Interviewer: The target is the probable transcription termination protein NusA from a Candidatus Bathyarchaeota archaeon.

Target sequence: MNMSSKSDVKVSWSNQELSYIGFFENATGARVVDCLITNNDKTVFFLLKPEDFERIKNSCKILLQHFSKRIGKEVHVMGFNEDLETFLRQALYPARVLNVQVENGAKGGRVVYVTVSEMDKGKAIGRNGFRIQGIREFAKRHFGVSDVKIR

Starting minibinder: MSRALAMLFFRNLIRGEPEFAELARELGVEATDEVLEDLADRMEELERRGELTVDSVEEAVREVIREWARRQ

In silico complex, binder last:
């Protein structure tokens, strides 16, 4: 499946999200594309520019733990990619993506079906489903899809 | 952690985190490159020894600020 992001889409952030973005960018030098507070206000996802994510993904653990302590929420990072399938494979790592299929709707109501190996479904969904929830929301915002389903 | 990322992290911690900013101000210690290099060295040693945690990092910041204050 070859679906590109709508990379010029602007998101509207709350004051809290703006504050979190500002702190994160200042602490890491990474450029934040989007920020999502979810899981009943207990989890924050930062979506980062690809090159910034690659630069810090393996070395920001203590930084994320410190920020998590400061704001009292779990903090996670994801890398943006203009290509939907590439974004999903990266976001779902280490779950192995076997196939990505987009079902086109009449008015752009597109549903993305991601096939993972049976033993990786838990990894893909995450505890209480909050991992897939974050991935789904970013996919909706940046690729214009209606849903992302793991099968 | 890269040394550059560590130094940026510590600079922002000392300047932006109320506890550390107040401590640094009270003791007249600025987040100069020399102070930040010292902190980066300590973070690397903590990591090498398997002792890198938020608590040990924060204690290292307090220790470095106080040590630099005494050297003045």
């Amino acid at each position: 499946m070859n679906m590109s992001s709508k990379s010029d889409v602007k998101v509207s952030w709350s004051n809290q999200e703006l504050s979190y973005i500002g702190f994160f960018e200042n602490a890491t030098g990474a450029r934040v594309v989007d920020c999502l507070i979810t899981n009943n206000d207990k989890t924050v996802f930062f979506l980062l520019k690809p090159e910034d994510f690659e630069r810090i993904k393996n070395s920001c653990k203590i930084l994320l733990q410190h920020f998590s302590k400061r704001i009292g929420k779990e903090v996670h990072v994801m890398g943006f990619n203009e290509d939907l399938e590439t974004f999903l494979r990266q976001a779902l790592y280490p779950a192995r993506v076997l196939n990505v299929q987009v079902e086109n709707g009449a008015k752009g109501g597109r549903v993305v079906y991601v096939t993972v190996s049976e033993m990786d479904k838990g990894k893909a969904i995450g505890r209480n489903g909050f991992r897939i929830q974050g991935i789904r929301e970013f996919a909706k915002r940046h690729f214009g899809v209606s849903d992302v389903k793991i099968r | 952690m890269s040394r550059a990322l560590a130094m940026l992290f510590f600079r922002n911690l000392i300047r932006g985190e109320p506890e550390f900013a107040e401590l640094a101000r009270e003791l007249g210690v600025e987040a100069t490159d020399e102070v930040l290099e010292d902190l980066a060295d300590r973070m690397e040693e903590l990591e090498r020894r398997g002792e890198l945690t938020v608590d040990s990092v924060e204690e290292a910041v307090r220790e470095v600020i106080r040590e630099w204050a005494r050297r003045q």

Designer: Every structure and binding outcome here is a computer prediction, with nothing measured in a lab.

Interviewer: Take M1->A/F9->L. The binder's M1 touches target S59 and L63, and its F9, in helix 1, lies against target L63 and H66. Is this mutant predicted to bind more strongly?

Designer: No, far more weakly, with no reliable placement on the target. Both changes shrink side chains around target L63, probably leaving it poorly covered, though I can't blame either alone.

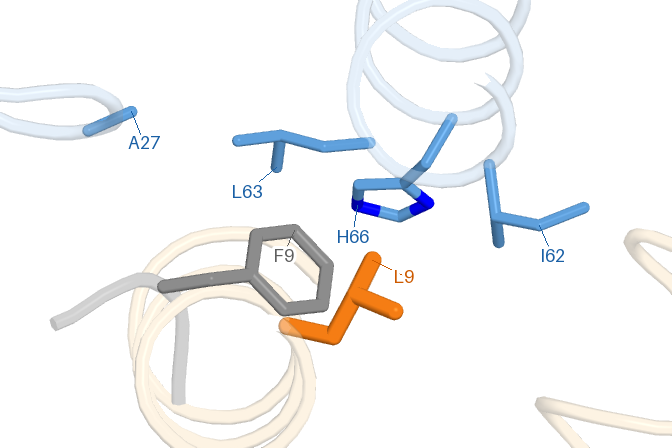
F9->L near target A27, I62, L63 and H66, with the old side chain gray, the new one orange and target residues blue. These views use one predicted model apiece and draw its polar contacts as dashes; the discussion ignores those that don't recur across predictions.

Interviewer: The binder's loop residue E17 forms a salt bridge with target R70. Is E17->R tolerated without loss of predicted affinity?

Designer: No, much is lost, and the binding mode becomes uncertain. Arginine puts a positive charge beside R70, so attraction presumably turns into repulsion.

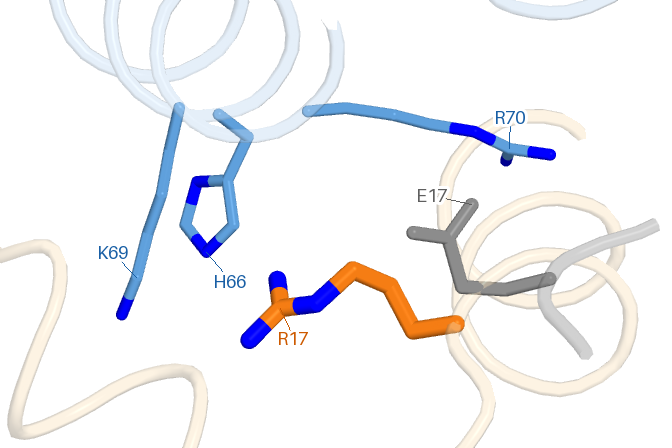
E17->R with target H66, K69 and R70.

Interviewer: M1->L/T53->V alters that first methionine, by target S59 and L63, and a loop threonine grazing target I62. Is it expected to bind worse than the starting design?

Designer: Yes, worse, and without a dependable pose. Leucine may lack methionine's reach, or the loop may miss threonine's hydroxyl. The starting design remains the current lead.

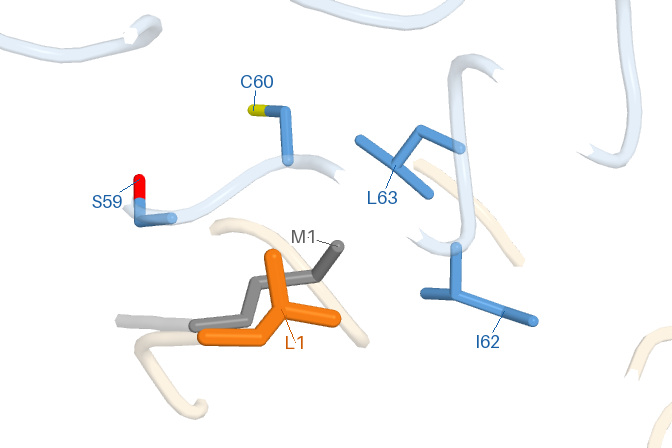
M1->L with target S59, C60, I62 and L63.

Interviewer: I'm deciding whether to order L13->I. That leucine, in helix 1, rests against target H66. Is the prediction better or worse?

Designer: Better, so it becomes the current lead. Isoleucine keeps the contact, while binder E17 gains a hydrogen bond to H66 and binder V57 meets target I62. Branching nearer the backbone may let those neighbors settle closer.

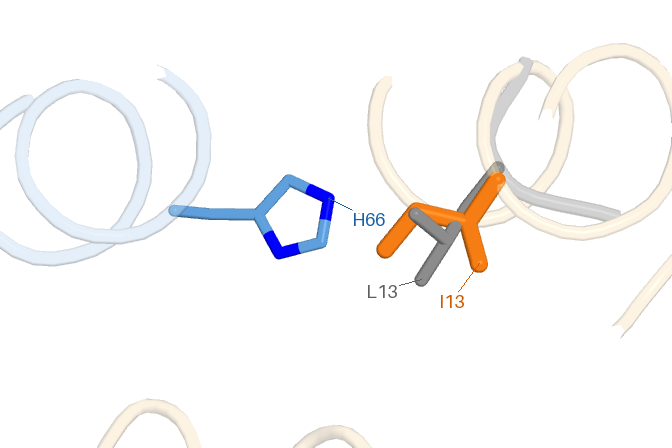
L13->I with target H66.

Interviewer: Binder N12 now touches target A27, and E58, in helix 4, pairs with target K69. With N12->I/E58->A, would predicted binding get stronger?

Designer: No, it would weaken sharply, leaving no trustworthy pose. Alanine cannot form the salt bridge, and isoleucine may fit badly beside A27. Either could be responsible.

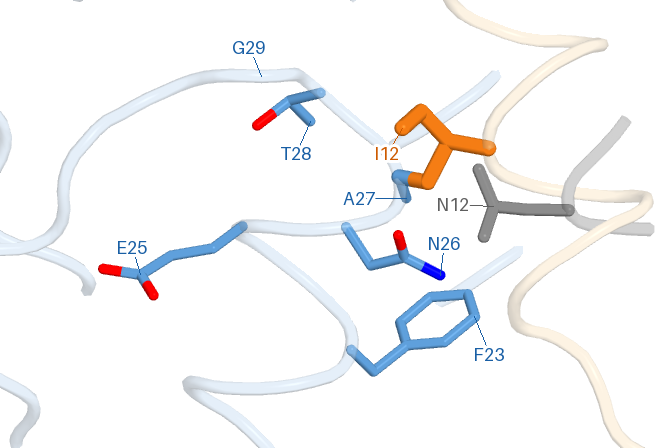
N12->I with target N26, A27, T28 and their neighbors.

Interviewer: Binder I13 touches target H66, while E17 hydrogen-bonds to H66 and pairs with R70. Is I13->L/E17->Q deleterious to modelled binding?

Designer: Yes, deleterious. Both residues keep touching the target, but glutamine makes neither the salt bridge nor the hydrogen bond, and binder E58 bonds to H66 instead. The missing charge probably matters, although this mutant also undoes the helpful isoleucine.

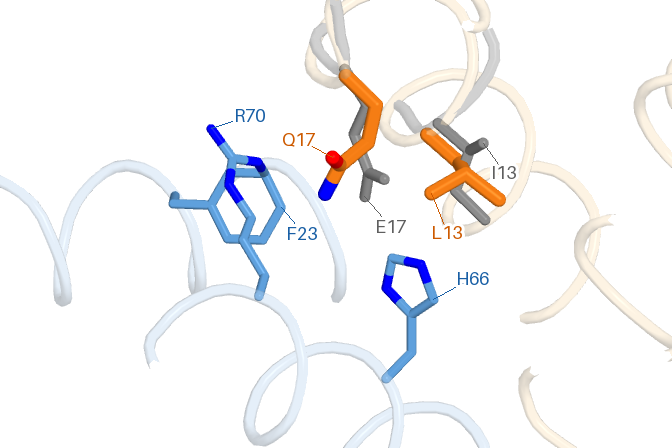
I13->L/E17->Q with target F23, H66 and R70.

Interviewer: What about E17->I alone, replacing that same partner of target H66 and R70? Is it a stronger binder in the prediction?

Designer: No, a weaker one. Isoleucine still leans on R70, and new hydrogen bonds join the binder's G16 backbone to R70 and its E58 to H66. Those apparently cannot replace the charge pair.

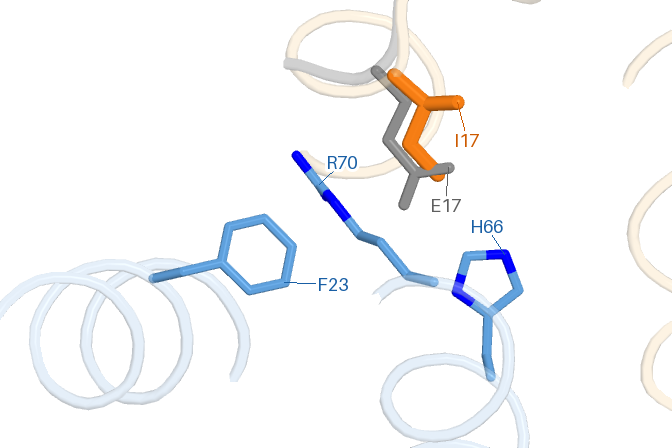
E17->I with target F23, H66 and R70.

Interviewer: Binder V57, in helix 4, contacts target I62. Does expected affinity survive V57->A?

Designer: No, it falls. Alanine makes no consistent target contact, and binder M1 loses target L63. Valine's bulk may help seat the binder over this hydrophobic patch.

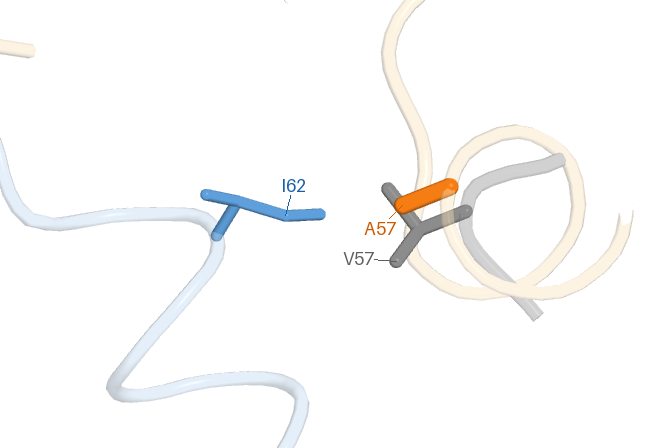
V57->A with target I62.

Interviewer: F9->L/N12->V replaces the ring against target L63 and H66 and the asparagine against target A27. Is it predicted to be worse than the current lead?

Designer: Yes, much worse, with no convincing docked arrangement. Both mutants with leucine at 9 fare badly, as do both with a branched hydrophobic residue at 12, but neither change appears alone.

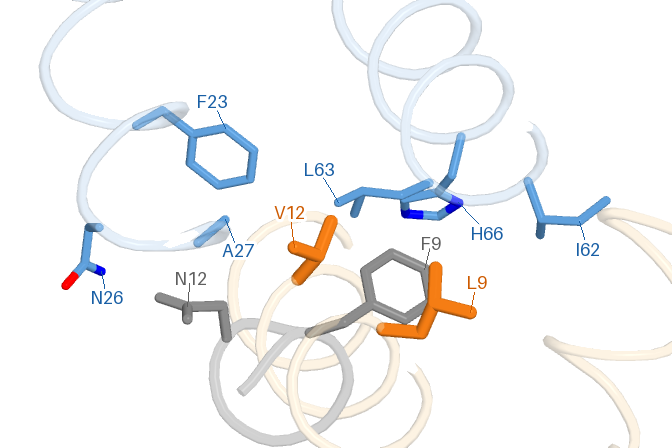
F9->L/N12->V with target N26, A27, L63, H66 and nearby residues.

Interviewer: Should I order L8->R/F9->W? Binder L8 sits against target A27 and T28, and F9 against L63 and H66. Does computed binding rise or drop?

Designer: It rises, making this the current lead. Arginine keeps leucine's contacts, reaches target G29 and hydrogen-bonds to the backbone of target E25 and N26. Tryptophan adds target I62 to phenylalanine's contacts. Some others fade, including binder L5 with L63 and V57 with I62. The larger ring, the backbone bonds or both could explain the gain.

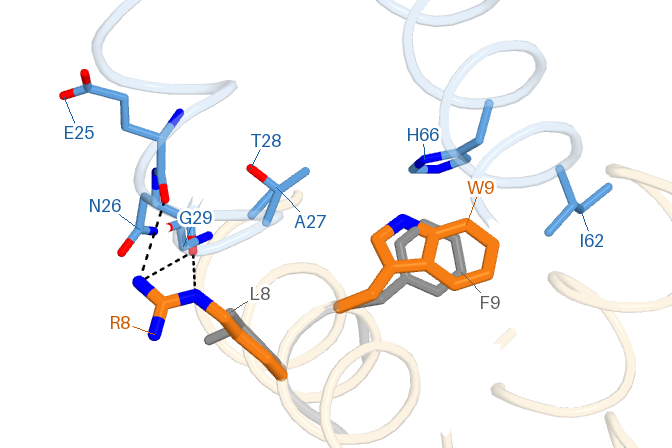
L8->R/F9->W with target E25, N26, A27, T28, G29, I62 and H66.

Interviewer: Binder G16, at the end of helix 1, only brushes target R70. Would G16->H strengthen modelled binding?

Designer: Yes, and it joins the current lead. Histidine also just skims R70, while binder E58 now rests against target H66. The contacts don't really explain the gain; replacing a flexible glycine might steady the helix.

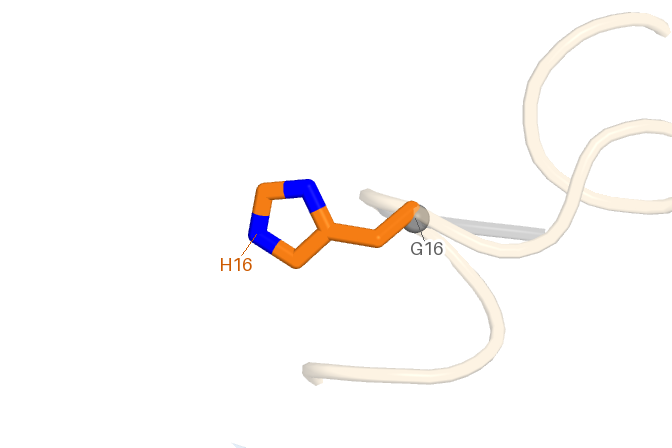
G16->H, with no target residue close enough to be drawn.

Interviewer: Binder V54, in helix 4, nestles against target Q65 and H66. Is V54->F predicted to be harmful?

Designer: Yes, severely, and the complex has no well-defined pose. A phenyl ring is probably too large for a spot where valine already meets the target helix.

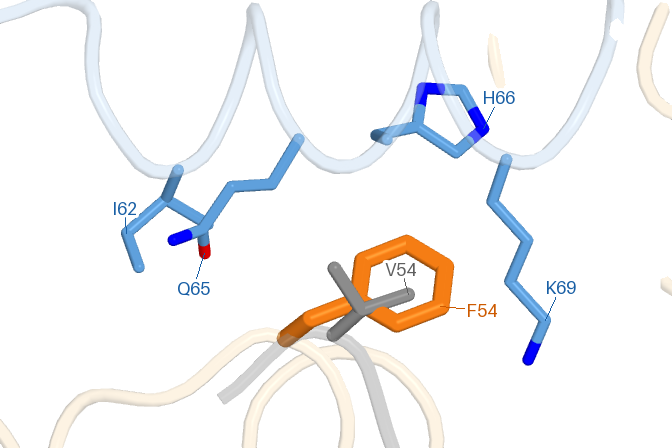
V54->F with target I62, Q65, H66 and K69.

Interviewer: The binder's loop residue L52 touches target I62, and its E58 touches H66 and pairs with K69. Is L52->M/E58->R expected to bind more strongly?

Designer: No, far more weakly. Methionine retains I62, arginine retains H66, and binder L5 regains target L63, but the salt bridge is gone. I suspect the positive charge beside K69, though the methionine could contribute.

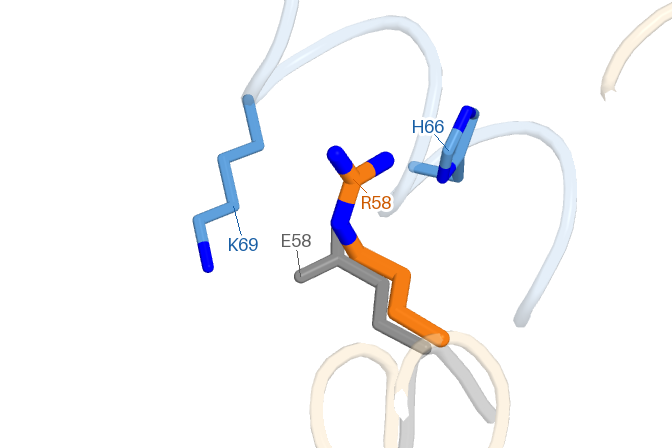
E58->R with target H66 and K69.

Interviewer: Binder R8 bonds to the backbone of target E25 and N26 and lies along A27, T28 and G29, while N12 touches A27. Is R8->I/N12->S tolerated in the prediction?

Designer: Yes, and predicted affinity even improves, so both are carried forward. Isoleucine touches only T28, and serine touches N26 and A27. Binder M1 regains target L63, and L5 adds C60 and L63. Smaller side chains may let helix 1 sit closer, and arginine's hydrogen bonds appear dispensable in this combination.

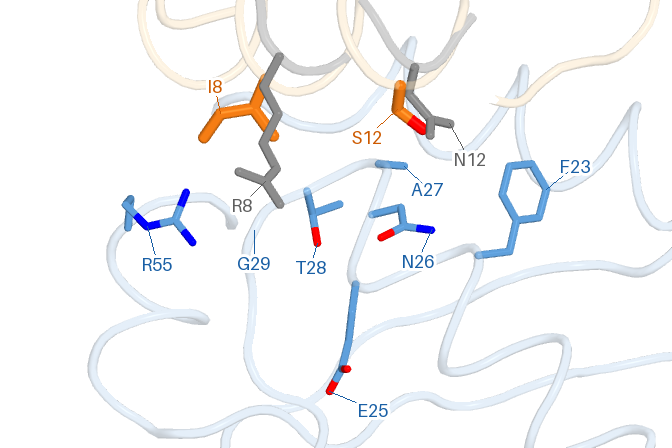
R8->I/N12->S with target N26, A27, T28 and surrounding residues.

Interviewer: The binder's S2, in the opening loop, has only a glancing contact with target S59. Does S2->K make modelled binding worse?

Designer: No, it's about the same, so the current lead keeps serine. Lysine lies against S59 and hydrogen-bonds to the backbone of target R55, while binder S12 loses N26. A bond at the edge of the interface may be worth little.

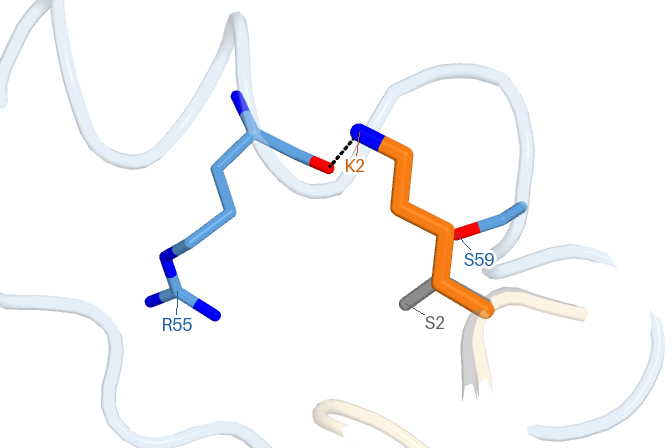
S2->K with target R55 and S59.

Interviewer: I'm weighing an order for E58->D, which shortens the acid that touches target H66 and pairs with K69. Is expected binding better or worse?

Designer: Neither, it's about the same, and glutamate stays. Aspartate gives up the salt bridge and hydrogen-bonds to H66, while binder E17 loses its bond there. Binder V54 picks up K69, and V57 picks up H66. That particular salt bridge therefore seems replaceable, at least when the negative charge remains.

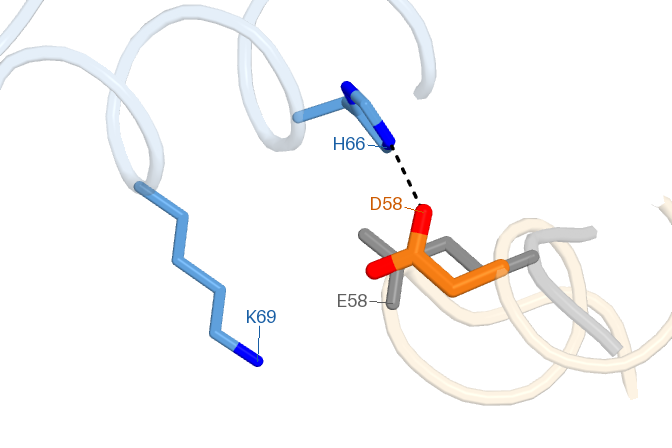
E58->D with target H66 and K69.

Interviewer: Binder L5, in helix 1, sits among target T28, I56, C60 and L63, and E58 still meets H66 and K69. Would L5->K/E58->L give stronger predicted binding?

Designer: No, it would be far weaker, with no credible pose. Lysine brings a charge into a largely hydrophobic pocket, and leucine removes the acid near K69. Both are plausible causes.

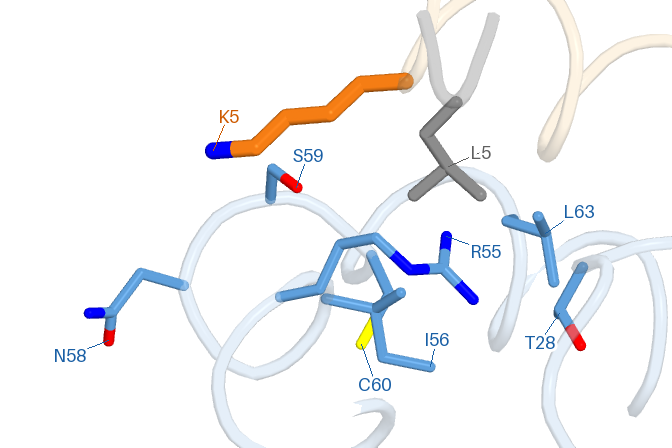
L5->K, overlaid on the earlier design's pose, with target T28, I56, C60, L63 and their neighbors.

Interviewer: Which design comes out best overall?

Designer: The one carrying L8->I/F9->W/N12->S/L13->I/G16->H. It is predicted to bind far better than the starting design, with a confidently modelled interface.

Final sequence: MSRALAMIWFRSIIRHEPEFAELARELGVEATDEVLEDLADRMEELERRGELTVDSVEEAVREVIREWARRQ

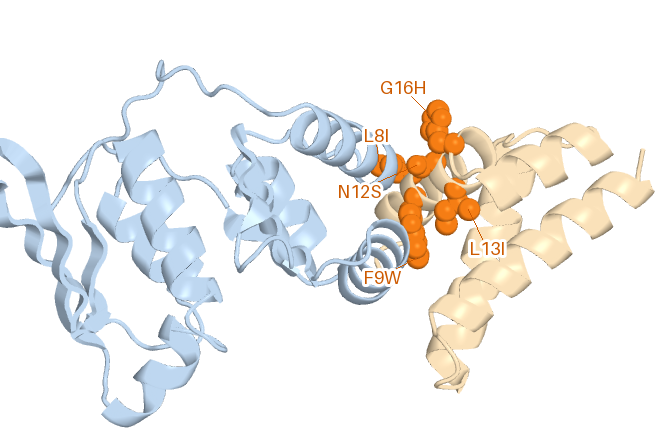
The whole final complex, with the target pale blue, the binder pale orange and side chains that differ from the start as orange spheres.

Interviewer: What does this target want from a binder?

Designer: The predictions favor hydrophobic cover for target I56, C60, I62 and L63, supplied by binder M1, L5, L52 and a large aromatic at 9. Along target N26 to T28, they favor isoleucine at 8 paired with a small serine at 12. Isoleucine at 13 and histidine at 16 each help, perhaps indirectly.

They also favor acids facing target H66, K69 and R70. The clearest case is binder E17, which pairs with R70 and hydrogen-bonds to H66. Binder D55 and E58 pair with K69, and aspartate serves about as well at 58.

On their own, removing or reversing the charge at 17, enlarging V54 to phenylalanine and trimming V57 to alanine each weaken predicted binding. Lysine at 5, leucine at 9, branched hydrophobic residues at 12 and loss of the acid at 58 also look worth avoiding, although that evidence comes only from paired changes.